The target is ParB, a chromosome partitioning protein from Burkholderiaceae; the sequence used may represent a single domain. The site is formed mostly by strands and loops and mixes aromatic, aliphatic and charged side chains.

Target sequence: MSTRYSRLIAPDREKFLDLLRREAQNRKKANPGQILSVYQNELAKSYSYSNWSMMHRHVSRMKQSQFDDFCSKVLANLRTNVANISLREQRPKVKCALFSPNIGYVAREFKDGDPQAIVLADATKIKAEMESNDVYYYNAGKVHMHKGYLKSGLFEIPLVAPRSEYLHWIEGFHQVNAAIELGMKVIPVGTSLALAQELKSLVGTANPTGSREQFDFSGCEATVM

Starting design, an 82-residue minibinder: GHTLRIQKLDDHIRIRVRILEDGRERRLEERLSNDPGDALHALENIMRSVLRDEDYERFRPSRKEIKRFLEEPGEAELVIRF

Predicted structure:
């Protein structure tokens, strides 16, 4: 007997996004302790997008072949969700999401389609860079929210751009504070591939190979350093 | 030149930016969180995204004044020209 998912034959992007929206609604019904947007963002992060809006924007703009692949991946995952819980418990890595699938969407330091990199940062060094930033601030409510994502095994990777006189912090104060408060010694931090060596020189961990095994970067289109 | 208006309201912060580049005017309006830190960070990202590098560097010294303004309680408006 066919299921709704087994009968879906290349939905359009609107219907696909509506399917995901309904999945988030179902998750809220099953655990009503949070507003809908939290469940939407958790769903997006599980597919390596920082939040629902980023996923929506990327799905709307990606090429048809990319959409077909993504849609197939998501539908297969929805069909097998219960089995995947058991596998996750055996290898509890932190599932990472890039802040943006295209860093040209979010900052003038970057161009459309610029390759991305993830630098495995020493927590003490990235903390010092964050706290010395002229616009740094602490928001307890948002840090608490990101601790919740981390406790669920989900991490939104900060996005920064080294400049000659300062580190431009595009996004990530809350994520870094959450990671530090939960005792992480290494924190993945994103930038463009072109700027990655400069970032690594400033904040990189001494043991990137050993630290990499704590994280799941599948779905992140980026070079890990 | 360019003008940034920051208005503190009861439940949010409104910014209005007028940008004059090569004889062309652009305007934008955004609603920001009334948390001073979130608002300052969001404003920083908006200004960096909409200004040329040279215009951003003319704006950048104003961030300290803007931070103090946002941290002060009460409804008010600040106008920055640069």
């Amino acid at each position: 007997m066919s299921t709704r998912y087994s009968r879906l034959i290349a939905p359009d992007r609107e219907k696909f996004l509506d399917l995901l929206r309904r999945e988030a609604q179902n998750r809220k019904k099953a655990n009503p302790g949070q507003i809908l947007s939290v469940y939407q963002n958790e769903l997006a992060k599980s597919y390596s997008y920082s939040n629902w809006s980023m996923m929506h924007r990327h799905v709307s703009r990606m090429k048809q072949s990319q959409f077909d692949d993504f849609c197939s991946k998501v539908l297969a995952n929805l069909r097998t969700n219960v089995a995947n819980i058991s596998l996750r418990e055996q290898r509890p890595k932190v599932k990472c999401a890039l802040f943006s699938p295209n860093i040209g969407y979010v900052a003038r330091e970057f161009k459309d389609g610029d390759p991305q990199a993830i630098v495995l940062a020493d927590a003490t060094k990235i903390k010092a860079e964050m706290e010395s930033n002229d616009v740094y601030y602490y928001n307890a409510g948002k840090v608490h929210m990101h601790k919740g994502y981390l406790k669920s095994g989900l991490f939104e990777i900060p996005l920064v751009a080294p400049r000659s006189e300062y580190l431009h912090w595009i996004e990530g104060f809350h994520q870094v504070n959450a990671a530090i408060e939960l005792g992480m010694k290494v924190i993945p931090v994103g930038t463009s591939l072109a700027l990655a060596q400069e970032l690594k020189s400033l904040v990189g961990t001494a043991n990137p190979t050993g630290s990499r095994e704590q994280f799941d970067f599948s779905g992140c289109e980026a070079t890990v350093m | 030149g360019h003008t940034l208006r920051i208005q503190k309201l009861d439940d949010h912060i409104r910014i209005r930016v007028r940008i004059l580049e090569d004889g062309r005017e652009r305007r934008l309006e955004e609603r920001l969180s009334n948390d001073p830190g979130d608002a300052l960070h969001a404003l920083e990202n908006i200004m960096r995204s909409v200004l040329r590098d040279e215009d951003y560097e003319r704006f950048r010294p104003s961030r300290k004044e803007i931070k103090r303004f946002l941290e002060e309680p009460g409804e008010a408006e600040l106008v920055i020209r640069f």

All structures and binding outcomes described here are computed, not measured. Mutations are always in the binder, and residues numbered above 100 belong to the target.

## Step 1: Three positions in helix 1

With L40→W/N45→I/V50→W, predicted binding is weaker than for the starting design. The mutations add hydrophobic bulk to the first helix, but neither sequence docks reliably, so contacts cannot explain the difference. The start remains the working design.

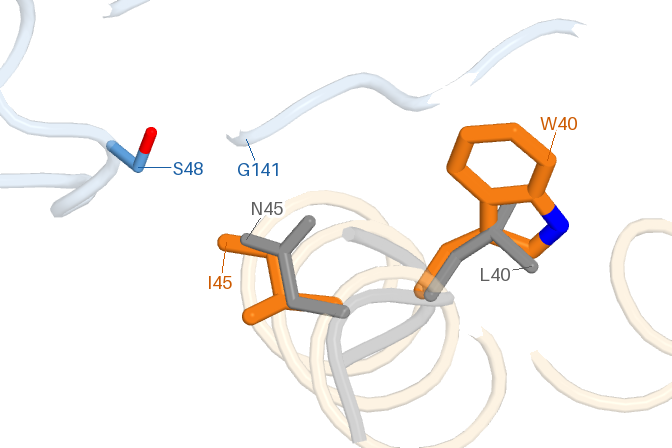
N45→I and L40→W near target S48 and G141, with the old binder laid onto the new pose; old side chains are gray, new ones orange and target residues blue. Only one of the repeated predictions is pictured each time, with dashes for its possible hydrogen bonds; a bond that most other predictions lack is treated as absent in the text.

## Step 2: Acidic side chains at 35, 49 and 50

Predicted affinity falls with D35→E/S49→D/V50→D. This variant lengthens an acidic loop residue and adds two negative charges to helix 1. Its placement on the target is also uncertain, leaving the cause open, and it is set aside.

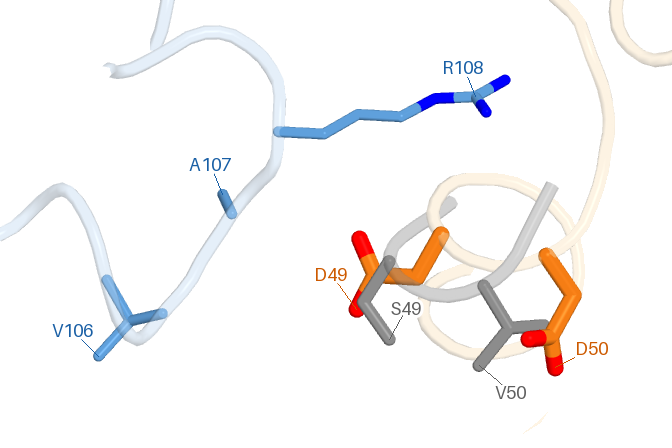
S49→D and V50→D beside target V106, A107 and R108.

## Step 3: Positions 38, 48 and 53

D38→E/R48→Y/D53→E is expected to be a much stronger binder than the start, and the complex now has a well-defined arrangement. In helix 1, E38 rests against target Y137 and forms a salt bridge with K142. Binder Y48 lies against R108, E109 and H168, hydrogen bonding to E109 and, through its backbone, to R108. In helix 2, E53 pairs with target R163.

The longer glutamates may reach their basic partners more easily, and tyrosine offers a neutral ring in an arginine-rich region. Their individual contributions are unresolved, and all three enter the working design.

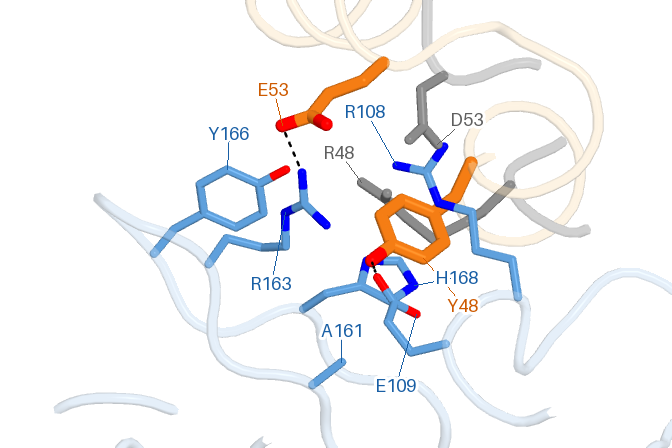
R48→Y and D53→E among target R108, E109, R163, Y166 and H168.

## Step 4: Leucine at 63

Predicted affinity rises with R63→L alone. This helix 2 position gives up a salt bridge with target D134 and instead contacts V135, a natural partner for leucine. Binder R60 takes over the pairing with D134, H41 gains contact with V135, and E38 hydrogen bonds to N139, although E44 loses its packing against H168. The binder thus appears to add nonpolar contact while keeping a charge partner for D134. L63 is carried forward.

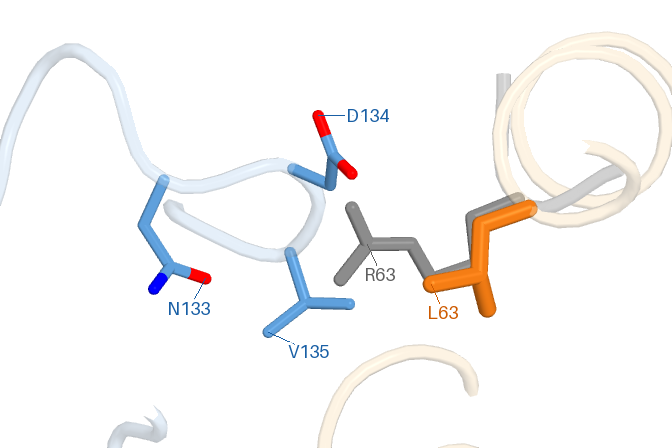
R63→L next to target N133, D134 and V135.

## Step 5: Positions 40, 45 and 52

L40→V/N45→S/R52→L is far inferior to the working design by the score and is dropped. V40 still meets target V135, and loop position 52 stays peripheral. The clearest change is at 45, where asparagine hydrogen bonds to H168 and the I170 backbone but serine only grazes Y105. Serine may be too short to make those bonds, though it is not tested alone.

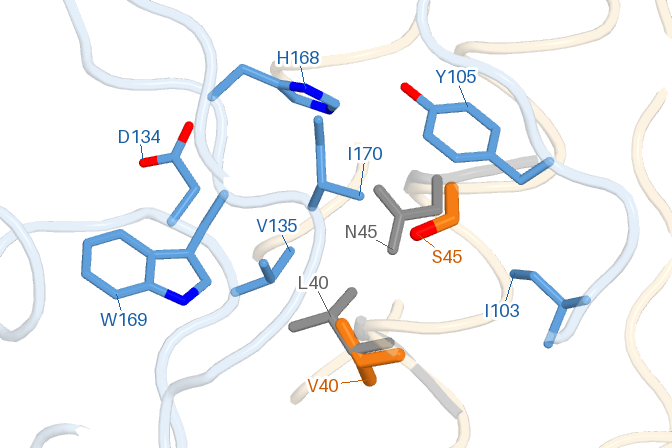
N45→S and L40→V with target Y105, V135, H168 and I170.

## Step 6: Positions 28, 56 and 63

Predicted binding is much weaker with L28→Y/Y56→W/L63→K, and the variant has no dependable placement. In the working design, L28 and Y56 only skim the target, whereas L63 sits against V135. A charged lysine may suit that nonpolar contact poorly, but the two larger aromatics could also contribute.

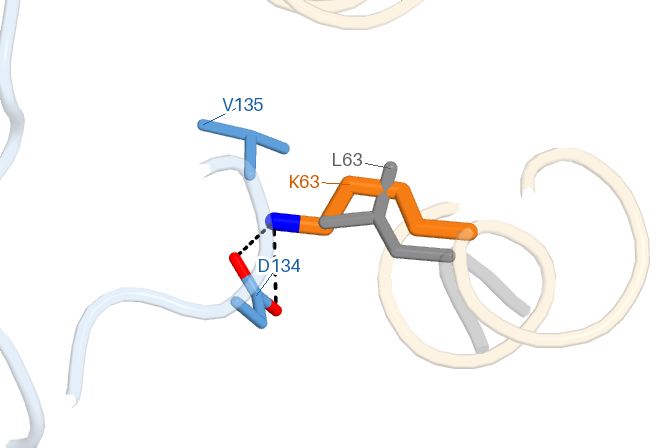
L63→K beside target D134 and V135.

## Step 7: Positions 41, 48 and 49

With H41→I/Y48→T/S49→I, predicted affinity falls sharply, and the binding mode becomes uncertain. All three original residues are closely engaged. H41 contacts target V135, Y137 and F173 and bonds to the W169 backbone, while Y48 spans R108, E109 and H168. S49 lies against Y105 and hydrogen bonds to the V106 backbone and, through its own backbone, to K111. The β-branched replacements probably cannot reproduce this combination of flat rings and well-placed polar groups.

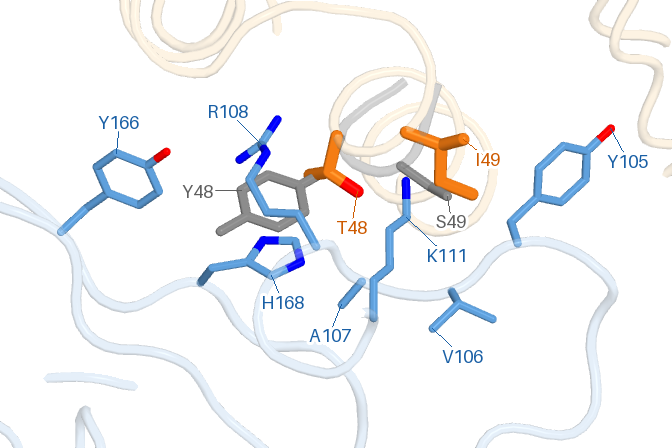
Y48→T and S49→I near target Y105, V106, R108 and H168, with the variant laid onto the earlier design's pose.

## Step 8: Positions 28, 48 and 51

L28→F/Y48→N/L51→V is expected to be a weaker binder and is not kept. The backbone bonds from 48 and 51 to target R108 survive. N48 hydrogen bonds to R163 and H168 but lacks tyrosine's packing against R108 and E109, suggesting that polar bonds do not fully replace the ring. F28 makes no lasting contact, and binder E30 and I46 lose touch with Y105, which may also matter.

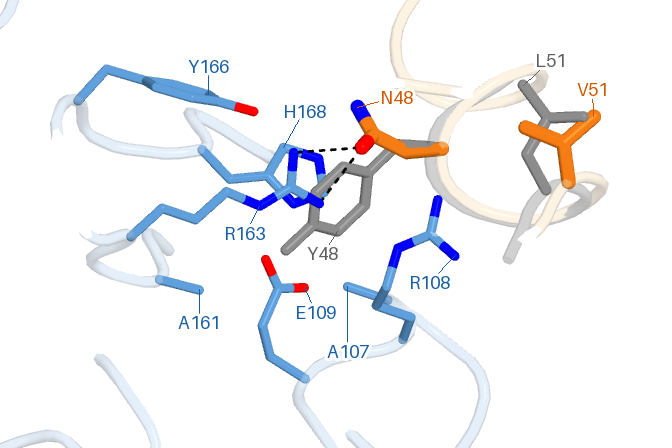
Y48→N and L51→V among target R108, E109, R163 and H168.

## Step 9: Positions 44, 51 and 60

E44→R/L51→V/R60→Y makes predicted binding much weaker. R44 retains contacts with target V135 and H168 and adds a bond to the W169 backbone, while V51 keeps its backbone bond. Y60 touches D134 and Y166 but cannot form arginine's salt bridge with D134. That loss, along with the lost bond from binder N45 to H168, may outweigh the new contacts.

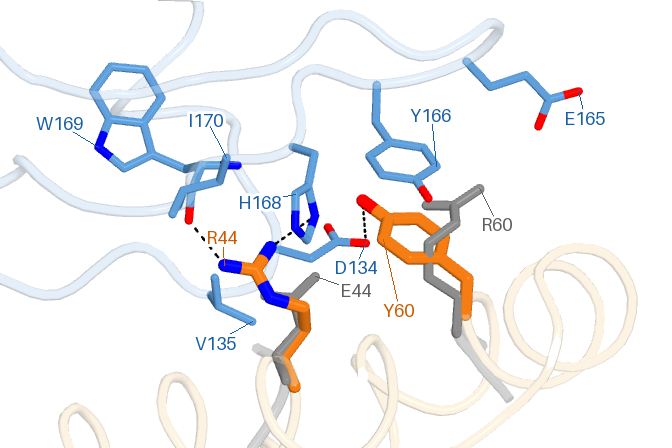
E44→R and R60→Y with target D134, V135, Y166, H168 and W169.

## Step 10: Charges at 37, 48 and 49

By the score, G37→D/Y48→R/S49→R is far inferior. D37 gains contact with target Y137, and R48 forms a salt bridge with E109, but it also brings positive charge close to R163. R49 loses serine's hydrogen bonds and only brushes the surface. Repulsion at 48 and excess bulk at 49 are both plausible causes.

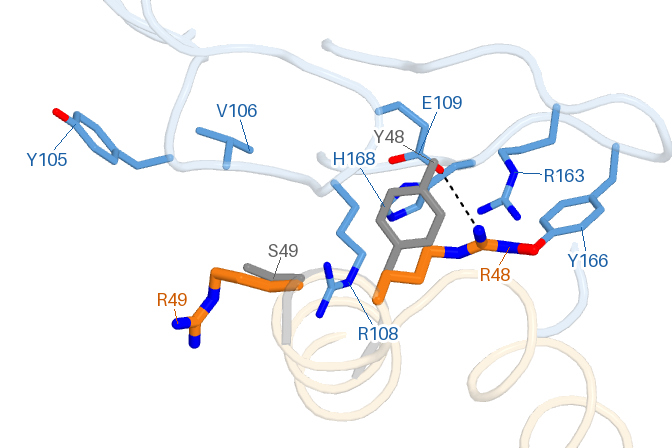
Y48→R and S49→R near target Y105, R108, E109 and R163.

## Step 11: Positions 30, 41 and 53

Predicted affinity falls steeply for E30→Q/H41→N/E53→R. In the third strand, Q30 loses glutamate's contact with target Y105. N41 preserves the bond to the W169 backbone but not histidine's packing against V135, Y137 and F173. R53 replaces the salt bridge to R163 with a close approach of like charges. Any of these could contribute.

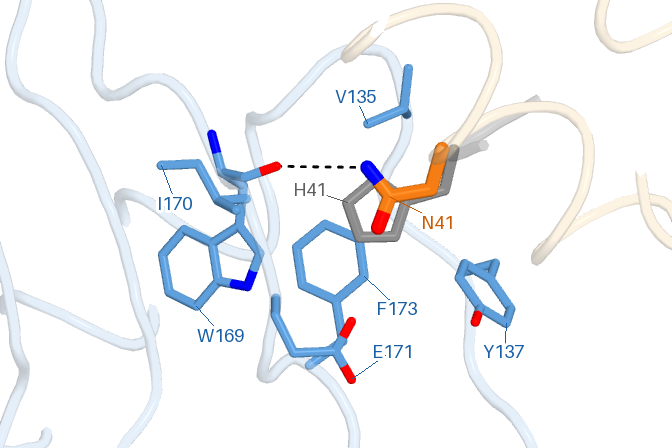
H41→N among target V135, Y137, W169 and F173.

## Step 12: Tryptophan at 53

E53→W leaves predicted binding essentially unchanged. The salt bridge to target R163 gives way to packing against R163 and Y166, while binder E38, H41 and E57 lose contact with N139, Y137 and Y166, respectively. An indole can lie favorably against arginine, which may offset these losses. The working design keeps E53.

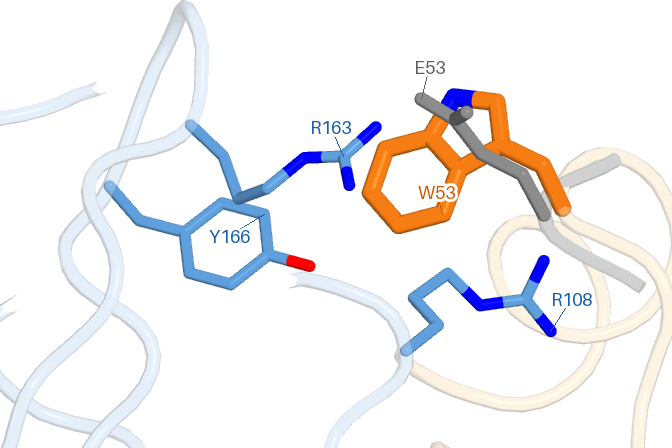
E53→W beside target R108, R163 and Y166.

## Step 13: Positions 40, 63 and 67

L40→D/L63→Y/K67→L is expected to be a far weaker binder, and no reliable complex emerges. Both original leucines rest against target V135, whereas K67 is marginal. Placing a carboxylate and a larger, more polar ring around that valine probably disrupts the hydrophobic patch.

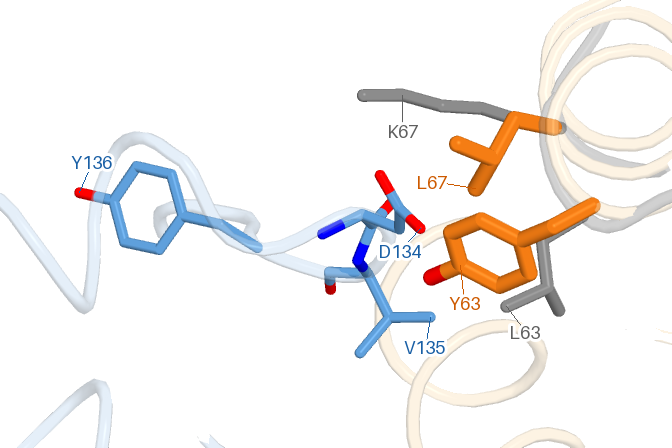
L63→Y and K67→L near target D134, V135 and Y136, with the variant laid onto the earlier design's pose.

## Step 14: Positions 44, 46 and 67

With E44→D/I46→N/K67→R, predicted binding is stronger than for the working design from step 4. R67 hydrogen bonds to the backbones of target D134 and Y136, which lysine hardly reaches. D44 stays against V135 but loses the H168 bond, and N46 gives up isoleucine's contact with Y105. Elsewhere, binder N45 gains packing against Y105 and Y56 against Y166, while E30 leaves Y105.

Arginine's multiple hydrogen-bond donors offer a plausible explanation, although its effect is not isolated. All three mutations are adopted.

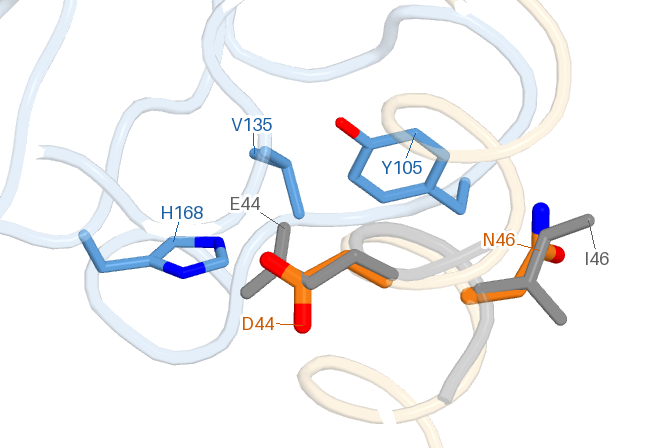
E44→D and I46→N with target Y105, V135 and H168.

## Step 15: Positions 38, 49 and 67

E38→H/S49→A/R67→K is far inferior to the new working design by the score. H38 loses the salt bridge to target K142, A49 touches R108 but lacks serine's bonds to V106 and K111, and K67 loses arginine's bonds to the target backbone. The backbone bond from binder L51 to R108 also disappears. Polar contacts lost at both ends of the interface probably account for the result.

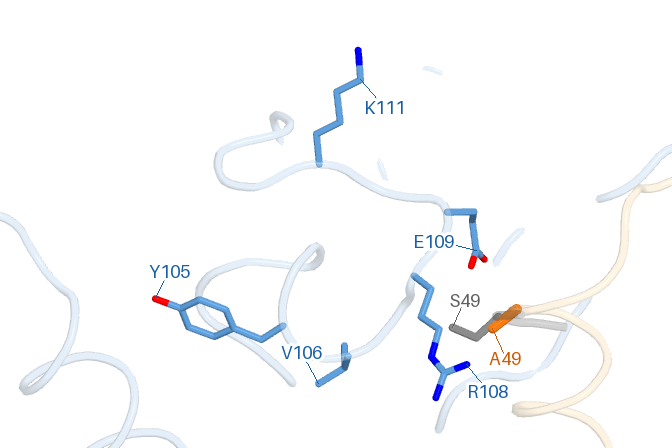
S49→A among target Y105, V106, R108 and K111.

## Final design and target preferences

The step 14 variant ranks highest, with predicted binding much stronger than the start and a confidently modelled interface. It carries D38→E/E44→D/I46→N/R48→Y/D53→E/R63→L/K67→R.

Final sequence: GHTLRIQKLDDHIRIRVRILEDGRERRLEERLSNDPGEALHALDNNMYSVLREEDYERFRPSLKEIRRFLEEPGEAELVIRF

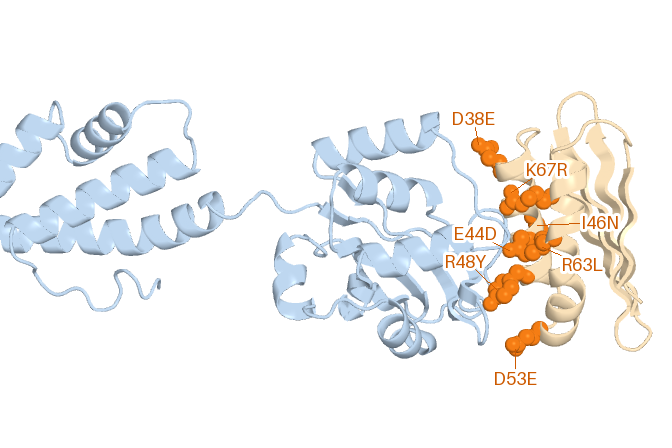
The whole final complex, with the target pale blue, the binder pale orange and side chains that differ from the start shown as orange spheres.

The predictions favor an interface carried by two helices, though most preferences are inferred from combined mutations. On helix 1, they favor glutamate at 38 for target K142, histidine at 41 against V135, Y137 and F173, and tyrosine at 48 against R108, E109 and H168. Compact polar side chains, asparagine at 45 and serine at 49, suit the nearby target backbone.

Target V135 is best matched by leucines at 40 and 63, with the latter supported by a single mutation. On helix 2, arginines at 60 and 67 suit D134 and the adjoining backbone, Y56 and E57 engage Y166, and position 53 accepts either glutamate or tryptophan beside R163. The predictions disfavor positive charge at 48 or 53, charged replacements for the two leucines, loss of the rings at 41 and 48, and side chains at 45 or 49 that give up their hydrogen bonds.